# Substitutions in a minibinder for a DUF6514 family protein from Negativibacillus

Target: MRNNFVRCKDQQEPEEIEYRIEDSVTELMTEGISIKTYGIAAYRKGHKLEQRKDVTTEKACLEHLVELCNREKLSLCHLDDVIEDFLGTIYGESFGLRE

Starting binder: SNEKMVMEALQIVKERGITSKVDILDAAEAVVEKYLGGLVSEKIIGQLARQTAKEVIEYLEAENQ

Predicted structure:
């Protein structure tokens, strides 16, 4: 009888996760529109574990977030919470245009 | 930034005599939604609308120099 829950699945490796920016391009060729968006991917030992595409159009802000994630050794289980907090910060600043 | 969307939003702003930042953002969002609705997420639409509106405001300020 195997027990996949307890013996083989929940252990975290001691090795660090590396976060990287990854970009995507959306093109409307007939309109001459090209939009670049940026996401974040998590790697361990050069293998991509997960990614979140199309996080923001603000490259510099996301580069800062990625740098922070690497410096603080963010656990992958917190990535979605960190992204949501990041977006809340950026989105709140855009409300300044609604005076 | 995408120049086509900026110039289209700017045209709307000028044609309609829009002067407030909120109304400029609404015009920019309409243009971005027109081209990219359904192709990127709503959060990206909002971010692009903010970028587009900022550039429209910058053009208008430069014209008043």

Nothing here was measured: all structures and changes in binding are computed predictions.

## Y to M at position 35, K to N at position 43

Binder Y35, in helix 2, rests on target L28, E31 and I33, while binder K43, in helix 3, meets target L87. How do these substitutions compare with the starting design, our first incumbent?

Prediction: Binding is essentially unchanged, and the incumbent stays. M35 only grazes target L28 and I33, while N43 hydrogen-bonds to the backbone of target D54 and V55. The effects may offset each other.

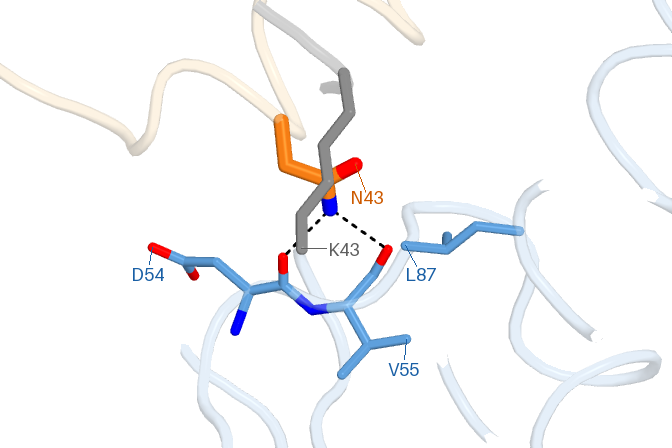
K to N at position 43 near target D54, V55 and L87, with the old side chain gray, the new one orange and target residues blue. The close-ups each come from a single predicted structure, whose polar contacts are dashed; only those that persist from model to model count as bonds in the text.

## M to Q at position 5, Y to N at position 35

Binder M5, in helix 1, brushes target I33 and I35, and Y35 also covers I33. What happens when both become amides?

Prediction: A large loss, with no reliable placement of the binder. Polar amides probably make poor cover for this hydrophobic patch.

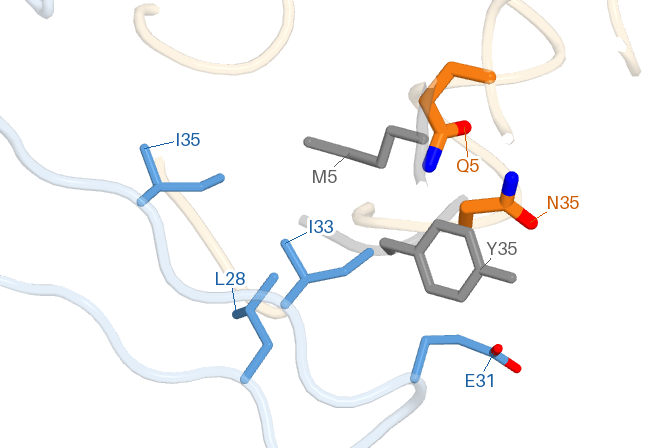
Y to N at position 35 and M to Q at position 5, with target L28, E31, I33 and I35.

## I to V at position 44, K to E at position 54

In the binder's helix 3, I44 lies against target T37, D54, T56 and T57, while K54 has no lasting contact. What follows from trimming one and reversing the other's charge?

Prediction: The mutant binds more tightly and becomes the incumbent. V44 keeps target T37 and D54, binder E54 stays clear, and binder S41 gains a hydrogen bond to target D54's backbone. The smaller valine may let the chains settle closer, though the charge change could also contribute.

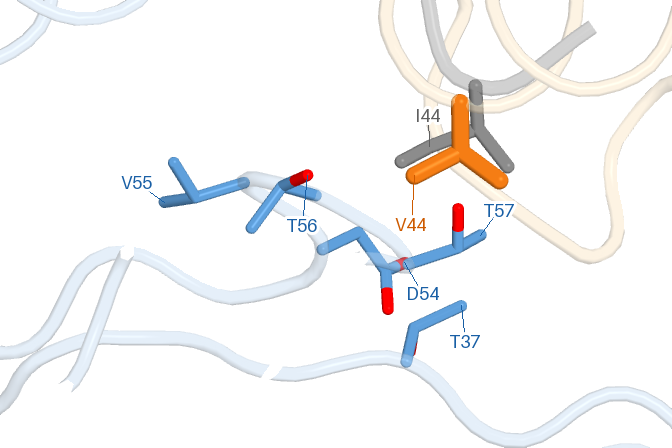
I to V at position 44, with target T37, D54, V55, T56 and T57.

## L to A at position 39, L to E at position 48

Binder L39, in the loop before helix 3, touches target T26 and L28, and binder L48 touches target I35 and T57. How does replacing both leucines affect binding?

Prediction: A large loss, leaving the binding mode uncertain. Alanine offers little reach and glutamate would put charge against hydrophobic I35, so either could be responsible.

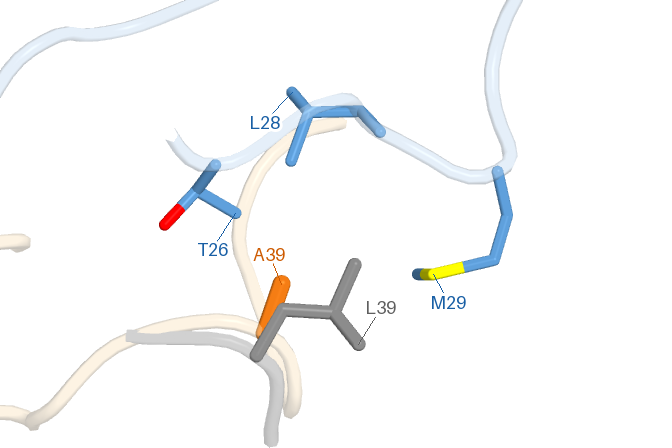
L to A at position 39, with target T26, L28 and M29.

## K to Y at position 43, G to P at position 46

Binder K43 now forms a salt bridge with target E84 and touches L87; binder G46 makes no steady contact. What do two rings do in this part of helix 3?

Prediction: A gain, and both are carried forward. Y43 gives up the salt bridge but lies on target D54, V55 and L87, while P46 meets target Y91. Added nonpolar contact probably helps, and proline is often tolerated near a helix's start.

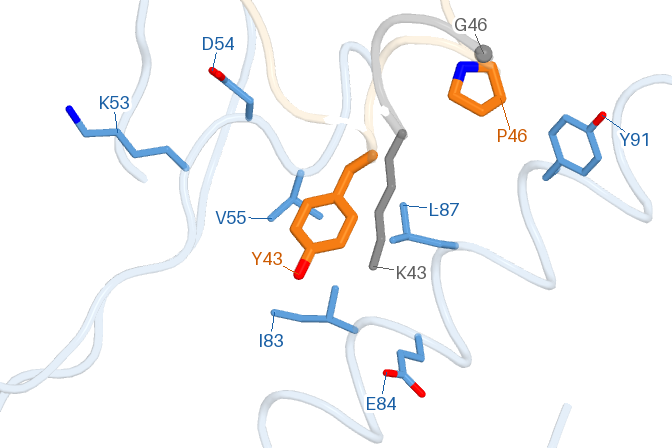
K to Y at position 43 and G to P at position 46, with target D54, V55, E84, L87 and Y91.

## K to Y at position 4, M to V at position 5, Y to F at position 35, R to Y at position 50

Binder K4 pairs with target E31, M5 touches I33, and Y35 covers L28, E31 and I33. Binder R50 meets target F95 and hydrogen-bonds to I90's backbone. How does a more hydrophobic set fare?

Prediction: Much weaker binding. V5 and F35 keep their neighbours, Y4 touches target E31 and I33, and Y50 touches F95 and L97. The salt bridge and the I90 bond vanish, as does binder N2's bond to target S34's backbone. Those polar links may outweigh the added contact.

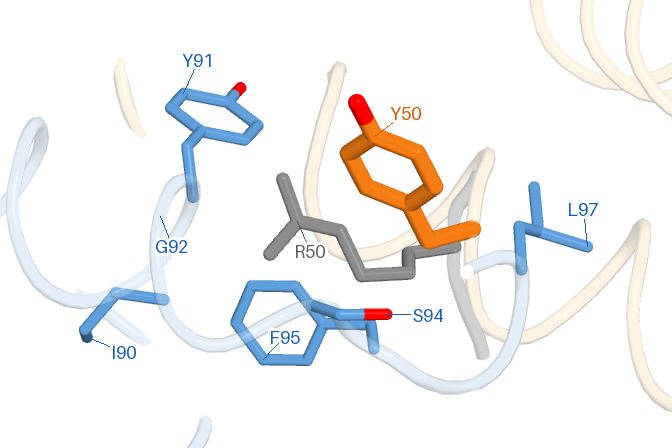
R to Y at position 50, with target I90, Y91, F95 and L97.

## K to H at position 4, L to I at position 36

Binder K4 pairs with target E31, and binder L36, in helix 2, touches target I35. What do histidine and isoleucine change?

Prediction: The mutant binds more weakly. I36 retains its contact, but H4 touches target I33 instead of E31. Histidine is shorter and mostly uncharged, so the missing salt bridge is a plausible cause.

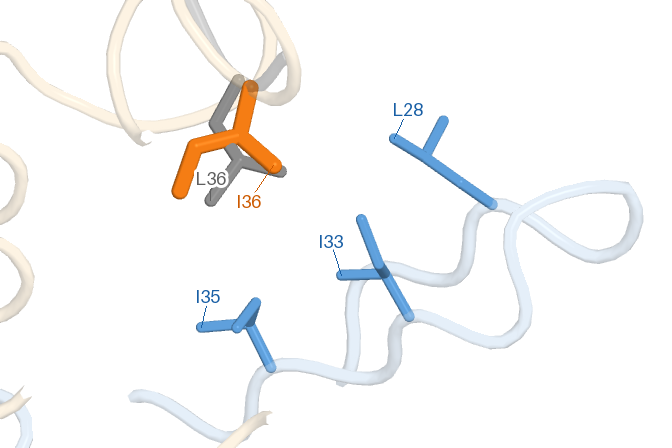
L to I at position 36, with target L28, I33 and I35.

## M to D at position 5, R to M at position 50

Binder M5 sits on target I33, while R50 engages target F95 and the I90 backbone. What if one gains a charge and the other loses it?

Prediction: A large loss, without a dependable model of the complex. Aspartate probably suits I33 poorly, and methionine cannot supply arginine's hydrogen bond.

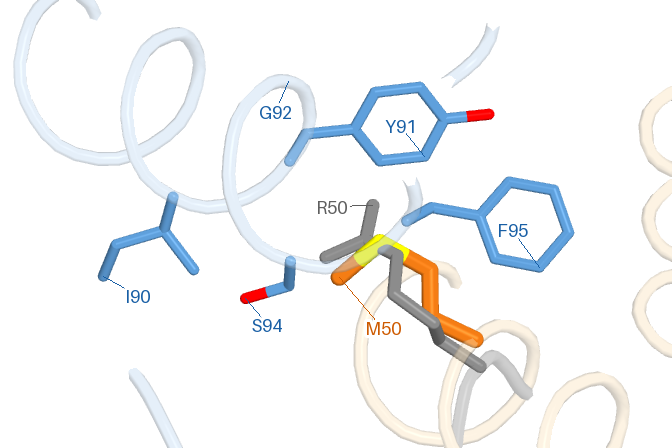
R to M at position 50, with target I90, Y91 and F95.

## Y to F at position 35, L to M at position 36, V to M at position 44, A to D at position 53

Binder Y35 covers target L28, E31 and I33; L36 meets I35; V44 meets T37, D54 and T56; and A53 touches F95. How does this combination compare?

Prediction: Binding is far weaker. F35, M36 and M44 keep their neighbours, with M36 adding target T26, but binder D53 leaves F95. Binder N2 loses its S34 bond, and K4 and M5 lose contacts, suggesting that the longer methionines may shift the fit.

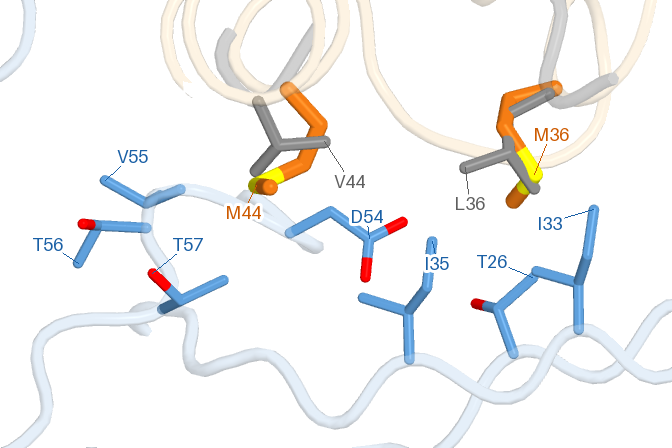
V to M at position 44 and L to M at position 36, with target T26, I35, D54 and T56.

## N to I at position 2, Y to I at position 43

Binder N2 touches target I33 and bonds to the S34 backbone, while Y43 spans target D54, V55 and L87. How does isoleucine serve at both sites?

Prediction: A loss. I2 only skims target I35, although binder S1 picks up a backbone bond to S34. I43 misses target D54, and binder P46 leaves Y91. Isoleucine may lack both the polar group and the breadth of the residues it replaces.

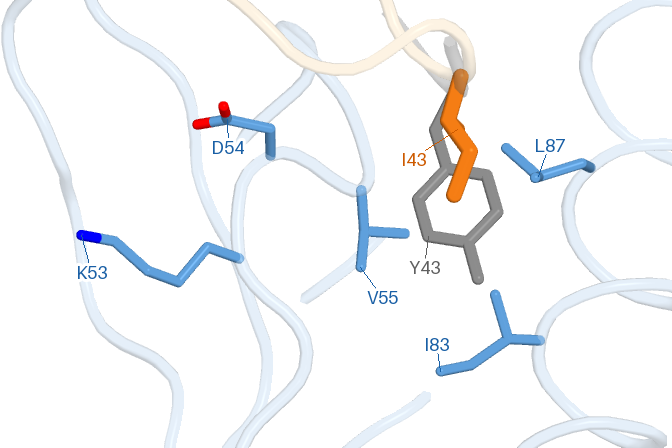
Y to I at position 43, with target D54, V55 and L87.

## E to M at position 3, Q to E at position 47

Binder E3 has no regular partner. Binder Q47, in helix 3, touches target I90 and hydrogen-bonds to T56 and the V55 and T57 backbone. What does moving the acid do?

Prediction: Tighter binding, giving a new incumbent. M3 stays clear, while E47 bonds to target T56 and T57, including T57's backbone, and touches Y91. A carboxylate accepts hydrogen bonds well, which may outweigh repulsion from nearby target E58, though neither substitution is tested alone.

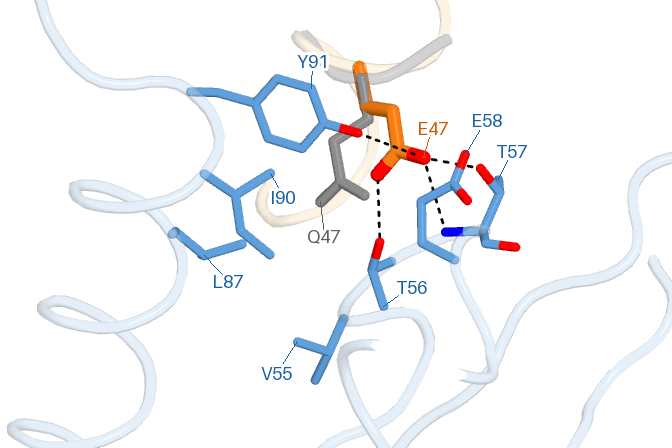
Q to E at position 47, with target T56, T57, E58 and Y91.

## N to F at position 2, D to E at position 26

Binder N2 bonds to target S34's backbone beside I33 and I35, while binder D26 currently lacks a steady partner. What happens when both grow?

Prediction: Binding weakens sharply, and no convincing arrangement emerges. Phenylalanine's side chain cannot make the S34 bond, which seems the likelier cause.

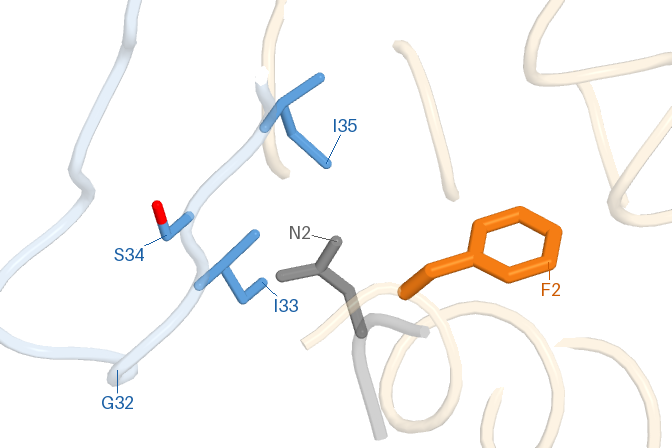
N to F at position 2, with target I33, S34 and I35.

## E to D at position 47, R to T at position 50

Binder E47 bonds to target T56 and T57 and touches Y91; R50 lies against target F95. What do shorter side chains do?

Prediction: A loss. T50 still meets F95, and D47 still bonds to T56 and the T57 backbone, but its other T57 contacts and the Y91 contact go. Reach may matter as well as charge.

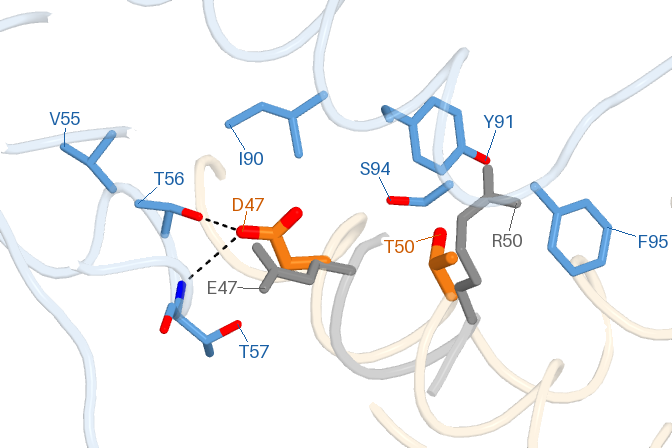
E to D at position 47 and R to T at position 50, with target T56, T57, Y91 and F95.

## R to G at position 50, A to S at position 53

Binder R50 rests on target F95, and A53 grazes target L97. How do glycine and serine fare in helix 3?

Prediction: Far weaker binding, with the binder's position unresolved. Glycine removes the side chain facing F95, and both substitutions may destabilize the helix.

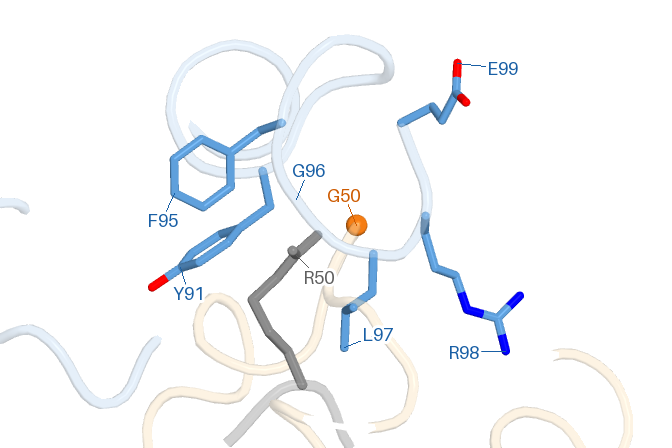
R to G at position 50, overlaid on the earlier design's pose, with target Y91, F95 and L97.

## A to G at position 28, E to F at position 29, L to K at position 39, V to I at position 40

Binder A28 and E29, in helix 2, have no steady contacts. In the following loop, L39 touches target L28, and V40 touches T26 and D54. What comes of changing all four?

Prediction: A gain, and this mutant takes over as incumbent. G28 stays clear, F29 brushes target Y91, K39 retains target L28, and I40 adds target I35. The extra methyl at position 40 may fill a gap, while lysine's long stem can stand in for leucine; individual contributions remain unknown.

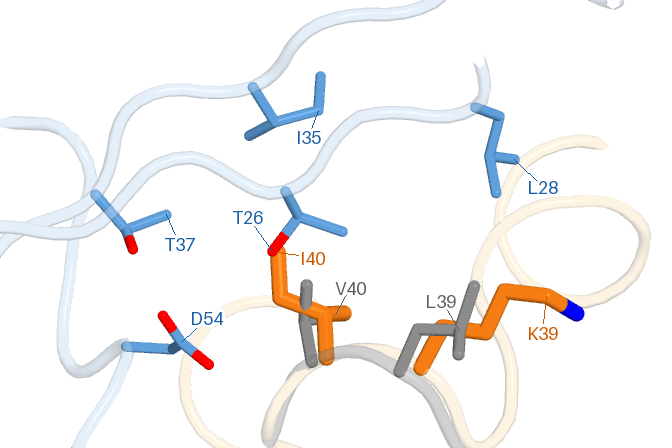
V to I at position 40 and L to K at position 39, with target T26, L28, I35 and D54.

## L to V at position 25, E to N at position 47

Binder L25 lightly touches target Y91, and E47 bonds to target T56 and T57. What happens with valine and a neutral amide?

Prediction: Weaker binding. V25 meets target F95, and N47 bonds to T56, T57 and Y91. The contacts do not explain the loss, though neutral asparagine may bond less strongly.

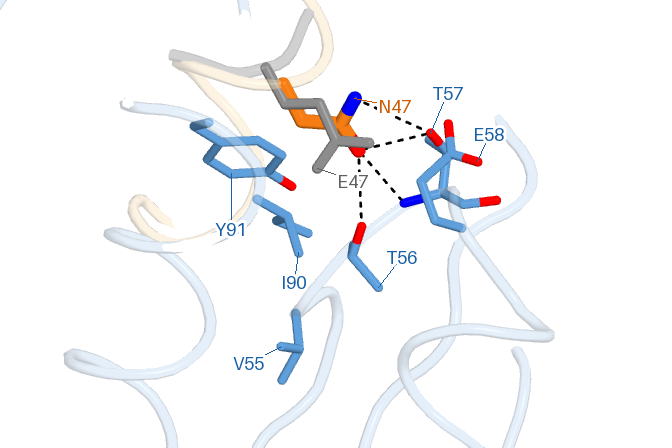
E to N at position 47, with target T56, T57 and Y91.

## N to Q at position 2, Y to H at position 35, E to Q at position 47, E to L at position 58

Binder N2 bonds to target S34, Y35 covers target L28, E31 and I33, and E47 holds target T56 and T57. The binder's own E58 has no steady contact. How does this set compare?

Prediction: A large loss. Q2 drops the S34 bond, H35 bonds to target E31 but leaves L28, Q47 returns to its earlier hydrogen bonds, and L58 stays clear. Several weakened anchors probably add up.

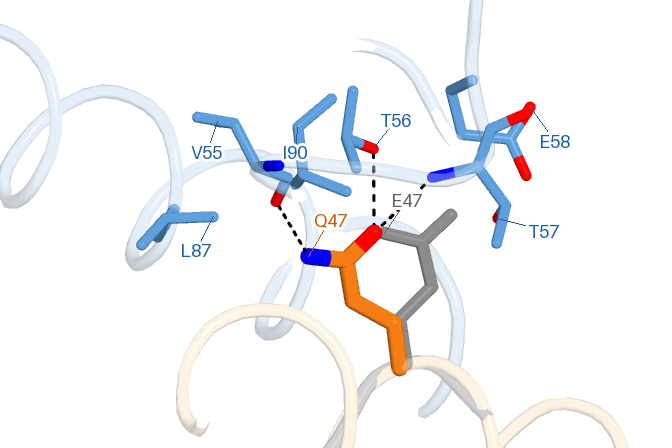
E to Q at position 47, with target V55, T56, T57 and E58.

## What this target wants from a binder

The best design is the mutant that introduced G28, F29, K39 and I40, and it also carries M3, Y43, V44, P46, E47 and E54. It has a confidently modelled interface and is predicted to bind far more tightly than the start.

Final binder: SNMKMVMEALQIVKERGITSKVDILDAGFAVVEKYLGGKISEYVIPELARQTAEEVIEYLEAENQ

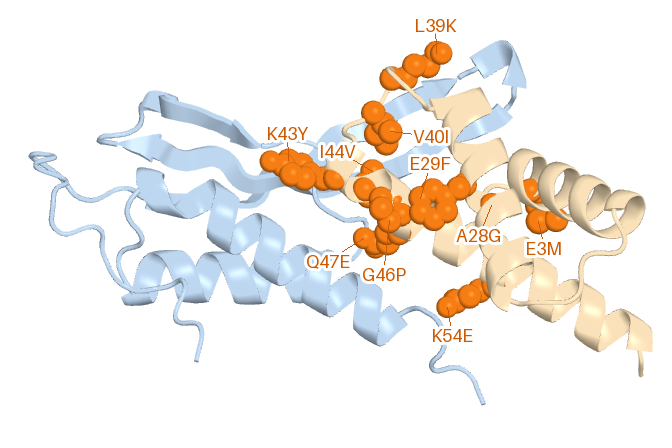
The final complex, target pale blue and binder pale orange, with side chains that differ from the start as orange spheres.

Because substitutions always came in groups, preferences at single positions are inferences.

Over target T26, L28, I33 and I35, the predictions favor nonpolar cover from binder M5, Y35, L36, I40 and L48, plus a long side chain at position 39. At the edge of this patch, they favor binder N2 for the S34 backbone and K4 for target E31.

Along helix 3, they favor a broad ring at position 43 against target V55 and L87, compact valine at 44 beside T37 and D54, and proline at 46 against Y91. Glutamate at 47 suits target T56 and T57, supported by binder Q51, and arginine at 50 suits target F95.

The predictions argue against acids facing the hydrophobic patch, small polar residues at positions 5 and 35, a shorter or neutral residue at 47, and replacing N2, K4 or R50.